# Side-chain replacements in a minibinder against a Dehalococcoidia protein

The target was a pyridoxamine 5'-phosphate oxidase N-terminal domain-containing protein from a Dehalococcoidia bacterium, and the sequence used may represent a single domain. Its site combined a strand surface with neighbouring helices and loops. The 65-residue binder approached through its first and fourth helices, the loop after the first, and its C-terminal tail.

Target sequence: MNYHEALPFLTRNHKGVISTNRPDGSTHSSIVVCGIYSDKPAFVSVYPKSQKILNLRRNPKCTLVSVTGDWRNYVVVEGLVSLTDYGNTDKEIMRTQLRETYMSCSDTPHPNWDEYDKAMVRQEATIVIIEPTRMYGLLR

Starting binder: MTPEERERARRLAASAAWRILDNPTDDEAVREAIINKLPPEVREIARRYLREGDPVEIFRLSVVL

Predicted starting complex, target first:
């Protein structure tokens, strides 16, 4: 499966499971509401101390499974994560990128962007962007 | 409950539910602690989201108050 085939599906399907690596080498998995930023799989984490964010700060390797609720279609993305947050990125860039990523993950604008922006700062939101290294799956 | 109060309750419940879904743990006490910090009238809404909710809808509503 090439990225051109996968990108339309990853753009439309928002139900995902991400697997990350704990310090002891075991795997942690969690659901994510995923989308696209700069043509790469992406999501927003609104809890910076979540296990997946702690794992990714230490080891950026992950596997994302994007799968439909009926199990008929799925794409697996293996990749390396970059994390964008208020500690490494300008606040105005964060505001723009968080809004764009939300729209991609949700297929809708937020009903109150000022409220969204304030919540993102308060929650110390992190944008997760996955650089794909390998992709496979089944698209029917 | 007014429409505004109902909407605030839904968003508060979704925020707690999303925090649990977003950061799964094998420690049930952590999950219960998150729910128990909610007003009593909101707790069952959060439990229903966890039991039956669509994670995409929960995420949409969970943009935090």
């Amino acid at each position: 499966m090439n990225y051109h085939e996968a990108l339309p599906f990853l753009t439309r399907n928002h139900k995902g499971v991400i697997s990350t690596n704990r310090p002891d080498g075991s795997t942690h998995s969690s659901i994510v509401v995923c989308g696209i930023y700069s043509d790469k799989p992406a999501f927003v984490s609104v809890y910076p101390k979540s296990q997946k964010i702690l794992n990714l700060r230490r080891n950026p390797k992950c596997t994302l499974v994007s799968v439909t609720g009926d199990w008929r279609n799925y794409v697996v993305v293996e990749g390396l994560v970059s994390l964008t947050d208020y500690g490494n990125t300008d606040k105005e860039i964060m505001r723009t990128q968080l809004r764009e990523t939300y729209m991609s993950c949700s297929d809708t604008p937020h009903p109150n962007w000022d409220e969204y922006d304030k919540a993102m700062v308060r929650q110390e939101a992190t944008i997760v962007i996955i650089e794909p290294t390998r992709m496979y799956g089944l698209l029917r | 409950m007014t429409p505004e109060e109902r909407e605030r309750a839904r968003r508060l419940a979704a925020s707690a539910a999303w925090r649990i879904l977003d950061n799964p743990t094998d420690d049930e006490a952590v999950r219960e602690a998150i729910i128990n910090k909610l007003p009593p009238e909101v707790r069952e809404i959060a439990r229903r989201y966890l039991r039956e909710g669509d994670p995409v809808e929960i995420f949409r509503l969970s943009v935090v108050l």

All structures and effects on binding were computed, not measured. Each variant was built on the best design so far, called the baseline, and compared with it.

## F59R

Binder F59, in the fourth helix, rested against target V33 and Y102. Predicted engagement of the target by the F59R variant persisted essentially unchanged, and the baseline stayed. Arginine kept only the V33 contact, its long aliphatic stem perhaps standing in for part of the ring.

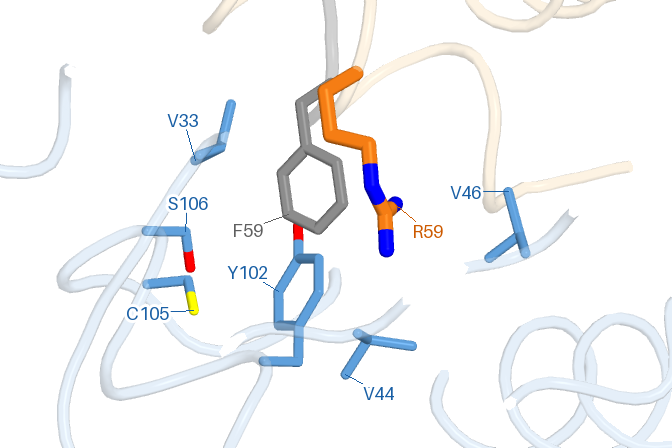
F59R near target V33 and Y102, with the old side chain gray, the new one orange and target residues blue. In every panel, a dashed line is a polar contact in that particular model; the text counts only contacts that most of the models share.

## L21P and V64I

Binder L21, in the first helix, lay against target I31, while V64 in the tail grazed target A119, R122 and Q123. Relative to the baseline, L21P with V64I made the predicted interaction far weaker. No reliable bound arrangement emerged. Proline may have disrupted the helix, although neither replacement was tested alone.

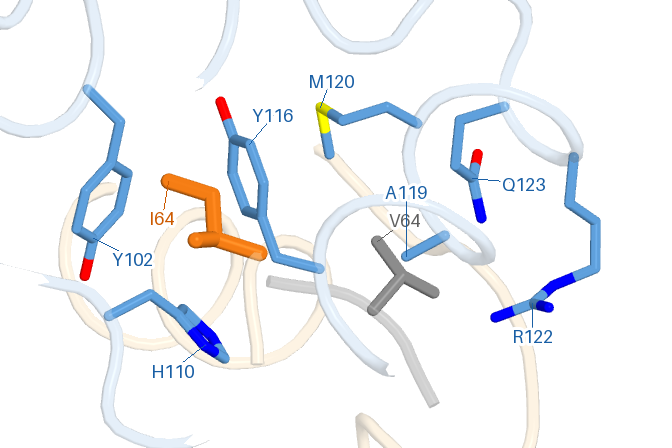
V64I near target A119, R122 and Q123, with the variant laid onto the earlier design's pose.

## V64Y

The binder was changed by V64Y alone, where valine had only skimmed target A119, R122 and Q123. What followed for predicted binding was enhancement, and this variant became the baseline. Tyrosine settled against target V46, Y116 and M120, suggesting that its ring reached hydrophobic surface beyond the range of valine.

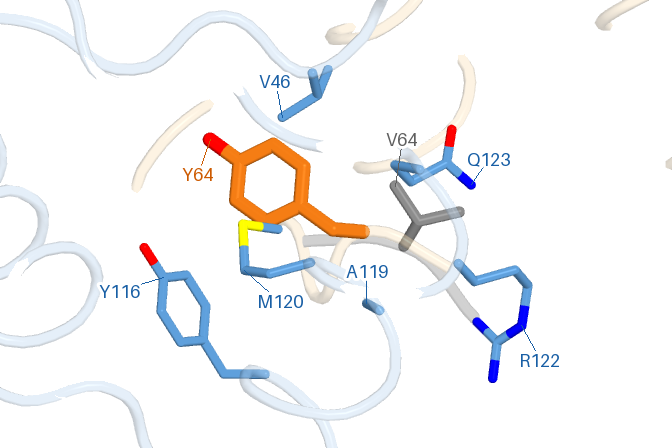
V64Y among target V46, Y116 and M120.

## P55H

Binder P55, in the fourth helix, sat against target I31. Modelled engagement by the P55H variant waned, and it was set aside. Histidine touched target K15 as well as I31, and binder D54 gained a salt bridge to that lysine. These additions did not explain the loss, though proline's rigidity may have mattered.

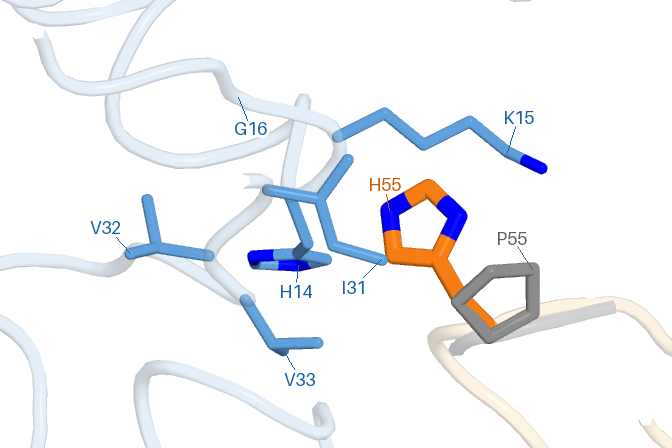
P55H beside target K15 and I31.

## N23P

Binder N23, in the loop after the first helix, touched target S50 and hydrogen-bonded to the backbone of target Q51. N23P made the predicted interaction weaker than the baseline's.

Proline, which cannot donate a hydrogen bond, only brushed those residues. Binder D22 also lost its backbone bond to target K52, and binder P24 left target S30. New contacts, including a salt bridge from binder D26 to target R22, apparently did not compensate for the disturbed loop.

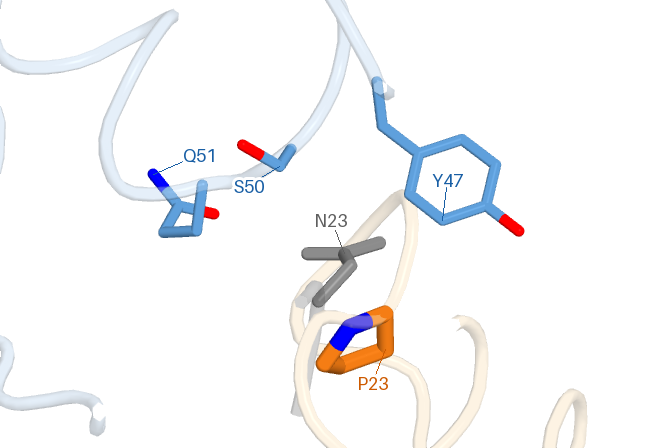
N23P near target S50 and Q51.

## R11M, Y64H and L65Y

Binder R11, in the first helix, touched target P111, and Y64 lay against target V46, Y116 and M120. The backbone of binder L65 bonded to target R122. With R11M, Y64H and L65Y together, the predicted result was impaired binding.

Methionine found no stable partner, histidine moved to target H110 and P111, and the terminal backbone bond switched to target Q123. Binder R60 lost its backbone bond to target Y102. The tail's departure from the hydrophobic patch may have contributed, but no single cause was isolated.

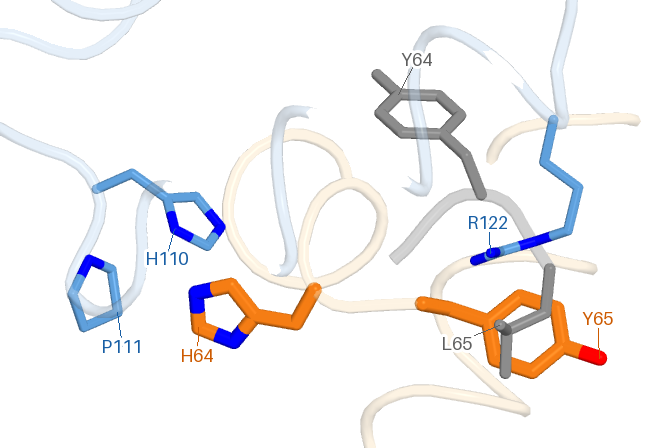
Y64H and L65Y near target H110, P111 and R122, with the old binder laid onto the new pose.

## N23Y, F59E and Y64Q

Binder N23 met target S50 and Q51, F59 covered target V33, Y102 and C105, and Y64 met target V46, Y116 and M120. Computed engagement by the N23Y, F59E and Y64Q variant fell sharply. The binder could not be placed with confidence. Putting a carboxylate against nonpolar surface while altering both other contact regions plausibly removed too much support.

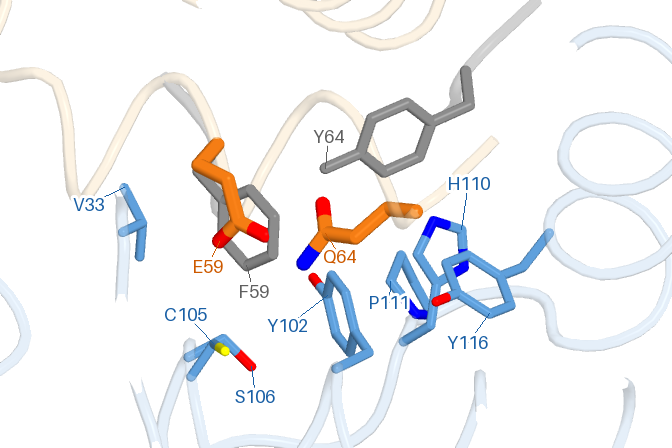
Y64Q and F59E near target V33, Y102 and Y116, with the variant laid onto the earlier design's pose.

## S15Q, R60Q and L65Y

Binder S15, in the first helix, had no lasting contact. Binder R60, in the fourth, bonded to target Y102 and S106, and the L65 backbone bonded to target R122. Together, S15Q, R60Q and L65Y made the predicted interaction far stronger, establishing a new baseline.

Binder Q15 merely grazed target Q123, while Q60 lay against target Y102 and S106 and hydrogen-bonded to the serine. Binder Y65 rested on target K118 and R122, whose long stems can support a ring, and its backbone bonded to target E115. Backbone bonds also appeared from binder P24, S62 and V63 to target H28, Q123 and H110, respectively. The tail seemed better seated, but the credit belonged to the set, particularly as L65Y had also appeared in a poorer variant.

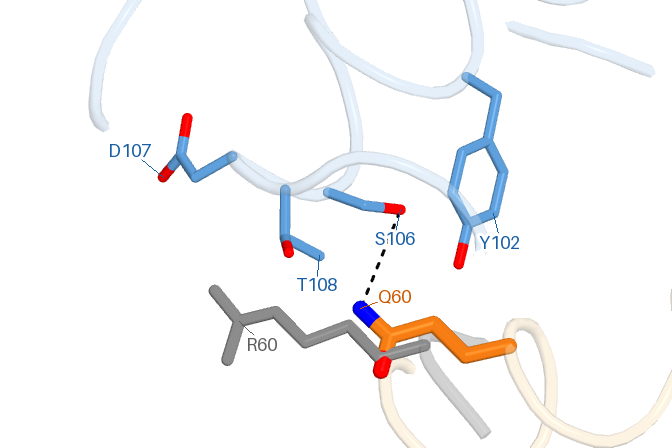
R60Q beside target Y102 and S106.

## Q60R and Y64V

Binder Q60 met target Y102 and S106, and Y64 now lay against target H110 and E115. Q60R and Y64V restored the starting residues, and what followed was a large predicted impairment.

Arginine held S106 but not Y102, and valine kept only H110. Binder S62 lost its bond to target Q123, and Y65 released target E115 and K118, although binder R11 gained a salt bridge to E115. The terminal tyrosine's seating therefore seemed to depend on one or both replaced residues.

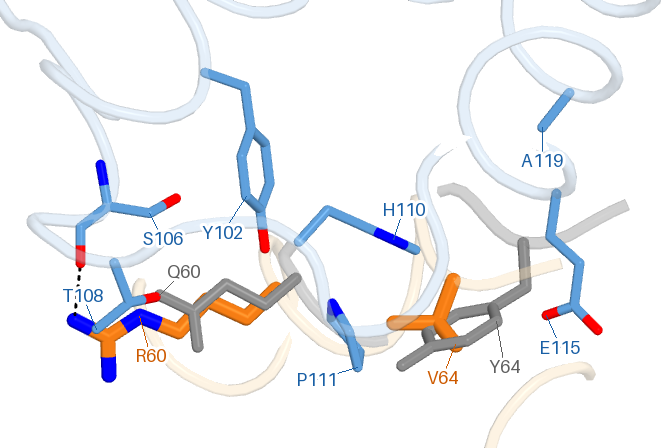
Y64V and Q60R near target Y102, S106, H110 and E115.

## R19M, N23E and P55D

Binder R19, in the first helix, leaned on target Y47, N23 met target Y47, S50 and Q51, and P55 touched target I31. Predicted engagement by the R19M, N23E and P55D variant waned greatly.

Most local contacts survived, but backbone bonds from binder P24 to target H28 and binder S62 to target Q123 disappeared. An aspartate against target I31 may have been costly to desolvate, though its share of the loss was unknown.

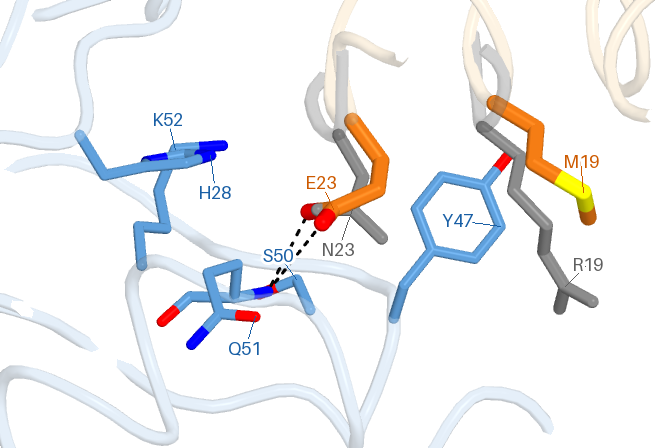
N23E and R19M near target Y47, S50 and Q51.

## Q60R, Y64V and Y65L

Binder Q60 met target Y102 and S106, Y64 met target H110 and E115, and Y65 met target E115, K118 and R122. Relative to the baseline, Q60R, Y64V and Y65L made the modelled interaction much weaker.

The replacements retained only target S106, H110 and a backbone bond to R122, respectively. The backbone bonds to target H28 and Q123 vanished, as did binder W18's contact with target I31. Since Q15 remained, it appeared unable to sustain the earlier gain by itself.

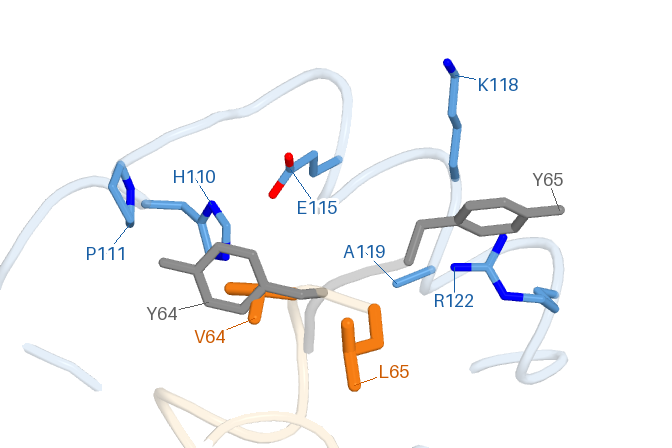
Y64V and Y65L near target H110, E115, K118 and R122.

## E7L

The binder was changed by E7L, at a first-helix position with no persistent target contact. No net effect on binding was predicted, and the baseline stayed. Leucine likewise found no partner, consistent with a position outside the interface, although binder V56 lost touch with target V33.

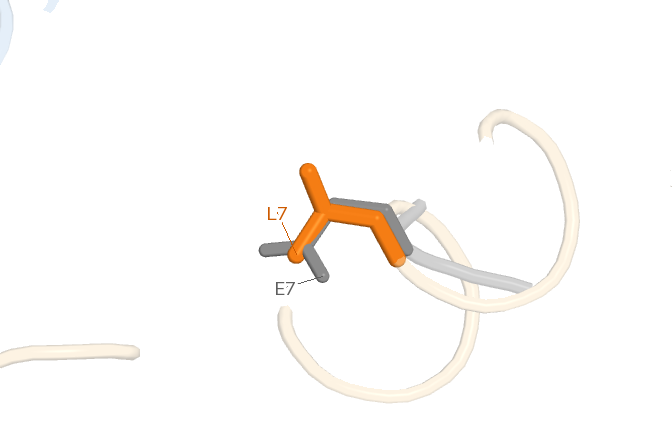
E7L, with no target residue close enough to be drawn.

## R19I, F59L and Q60W

Binder R19 touched target Y47, F59 touched target V33 and Y102, and Q60 met target Y102 and S106. Computed engagement by the R19I, F59L and Q60W variant dropped steeply.

Isoleucine kept Y47 and leucine kept only V33. Tryptophan spread across target V33, Y102, C105 and S106 without glutamine's hydrogen bond. Binder W18, N23 and P24 each lost an interaction, so the added bulk may have displaced the binder, though the replacements could not be separated.

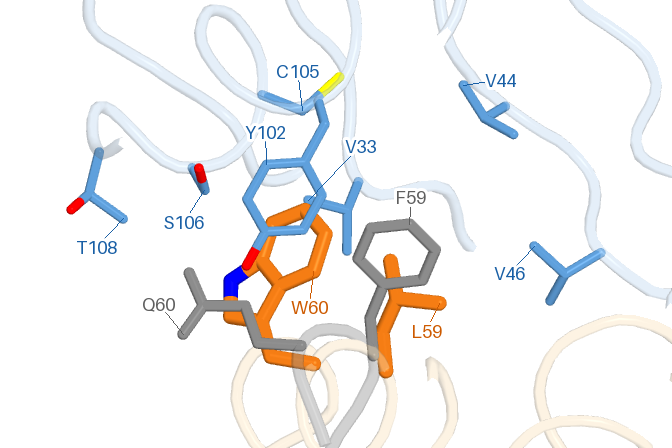
Q60W and F59L near target V33, Y102, C105 and S106.

## R19K, D22N and P55V

Binder R19 touched target Y47 and P55 touched target I31. Binder D22, in the first helix, made a salt bridge and a backbone bond to target K52. R19K, D22N and P55V weakened the predicted interaction relative to the baseline.

Lysine and valine kept their predecessors' partners. Asparagine hydrogen-bonded to K52 and the I31 backbone but could not form the salt bridge, one possible cause. Binder W18 also left target I31, and N23 lost its bond to target Q51.

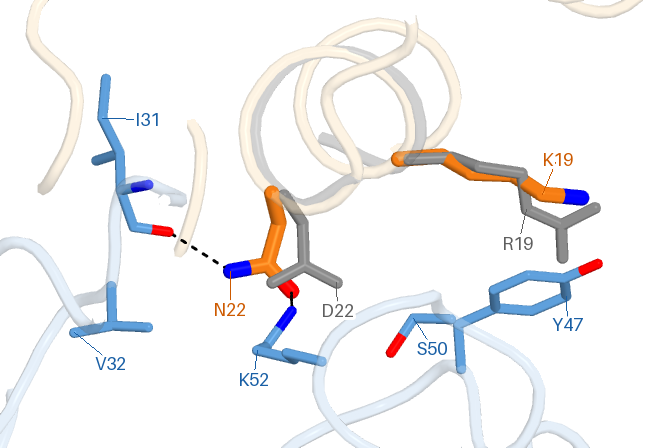
D22N and R19K near target I31, Y47 and K52.

## F59Y

F59Y added a hydroxyl to the binder ring lying against target V33 and Y102. The predicted consequence for binding was negligible, and phenylalanine was retained. Tyrosine kept both contacts, and its hydroxyl apparently added nothing useful.

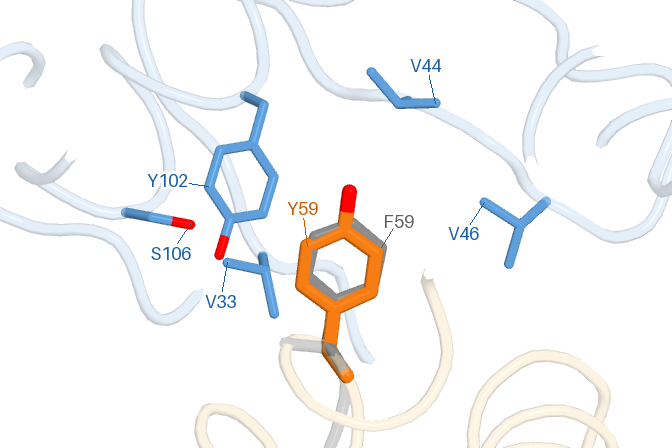
F59Y beside target V33 and Y102.

## F59V

F59V put a short, branched side chain where the binder's ring met target V33 and Y102. Predicted engagement waned severely, and no dependable docking arrangement remained. Because arginine and tyrosine were tolerated, reach seemed to matter more than aromaticity or hydrophobicity alone. Valine's poor fit to helices may also have contributed.

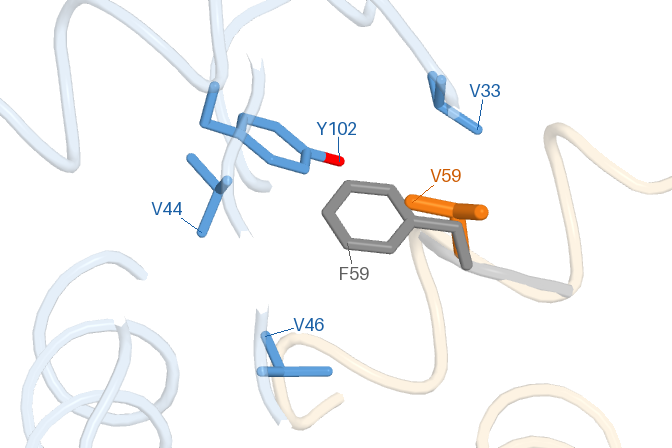
F59V near target V33 and Y102, with the variant laid onto the earlier design's pose.

## R19K

Binder R19 rested on target Y47. On its own, R19K made the predicted interaction neither stronger nor weaker, so arginine stayed. Lysine offered Y47 a similar stem, although binder N23 lost contact with that ring. This suggested that the earlier loss with R19K, D22N and P55V involved one or both of the other replacements.

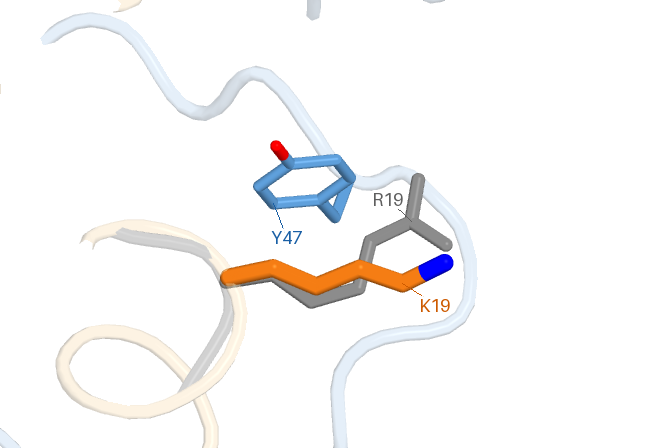
R19K beside target Y47.

## V56M and V63M

Binder V56, in the fourth helix, touched target K15 and V33. Binder V63, in the tail, lay against target Y102, Y116 and M120, with a backbone bond to target H110. What followed V56M and V63M was enhanced predicted binding, and both were kept.

Binder M56 met target H14, V33 and S106, while M63 added target V46 to valine's contacts. Binder F59 gained target C105, and W18 left target I31. The longer, flexible side chains probably filled the surface more completely, though neither was tested alone.

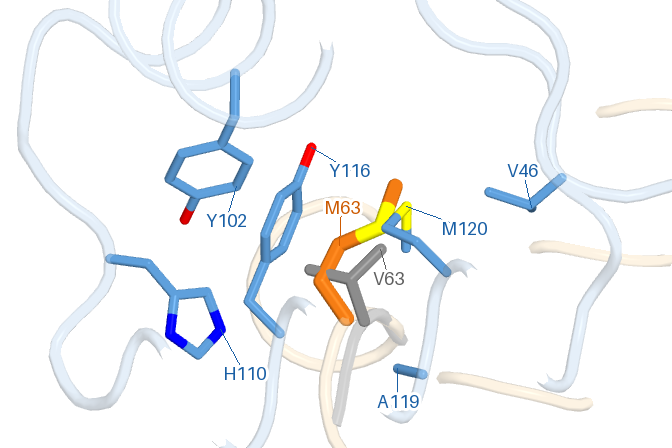
V63M among target V46, Y102, Y116 and M120.

## The resulting design

The best design overall carried S15Q, V56M, R60Q, V63M, V64Y and L65Y. Its interface was modelled with confidence, and it was predicted to bind far better than the starting binder.

Final binder: MTPEERERARRLAAQAAWRILDNPTDDEAVREAIINKLPPEVREIARRYLREGDPMEIFQLSMYY

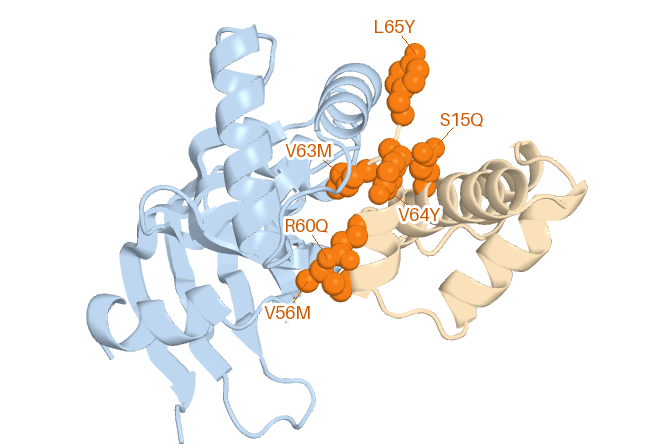
The final complex, with the target pale blue, the binder pale orange and side chains that differ from the start shown as orange spheres.

## What the predictions favored

The predictions favored a largely nonpolar centre, with binder W18 on target V33, P55 on target I31 and a long side chain at binder position 59 against target V33. Phenylalanine, tyrosine and arginine all served at 59. Methionines at binder positions 56 and 63 were favored as a pair, the latter reaching target V46, Y102, Y116 and M120.

In the binder's tail, tyrosine at 64 gave the only gain traced to a single replacement, and it ended against target H110 and E115. Binder Q60 on target S106 and Y65 on target K118 and R122 were favored in combination, alongside backbone bonds to target H110, E115 and Q123. At the polar edge, the best models kept binder D22 paired with target K52, N23 bonded to target Q51, P24 against target H28, and arginine or lysine at 19 on target Y47.

The clearest replacements to avoid were valine at binder position 59, proline at 23 and histidine at 55. Proline at 21, acidic residues at 55 or 59 and tryptophan at 60 were suspect, but appeared only in combinations. Added contacts alone did not ensure better predicted binding, especially when existing backbone bonds were lost.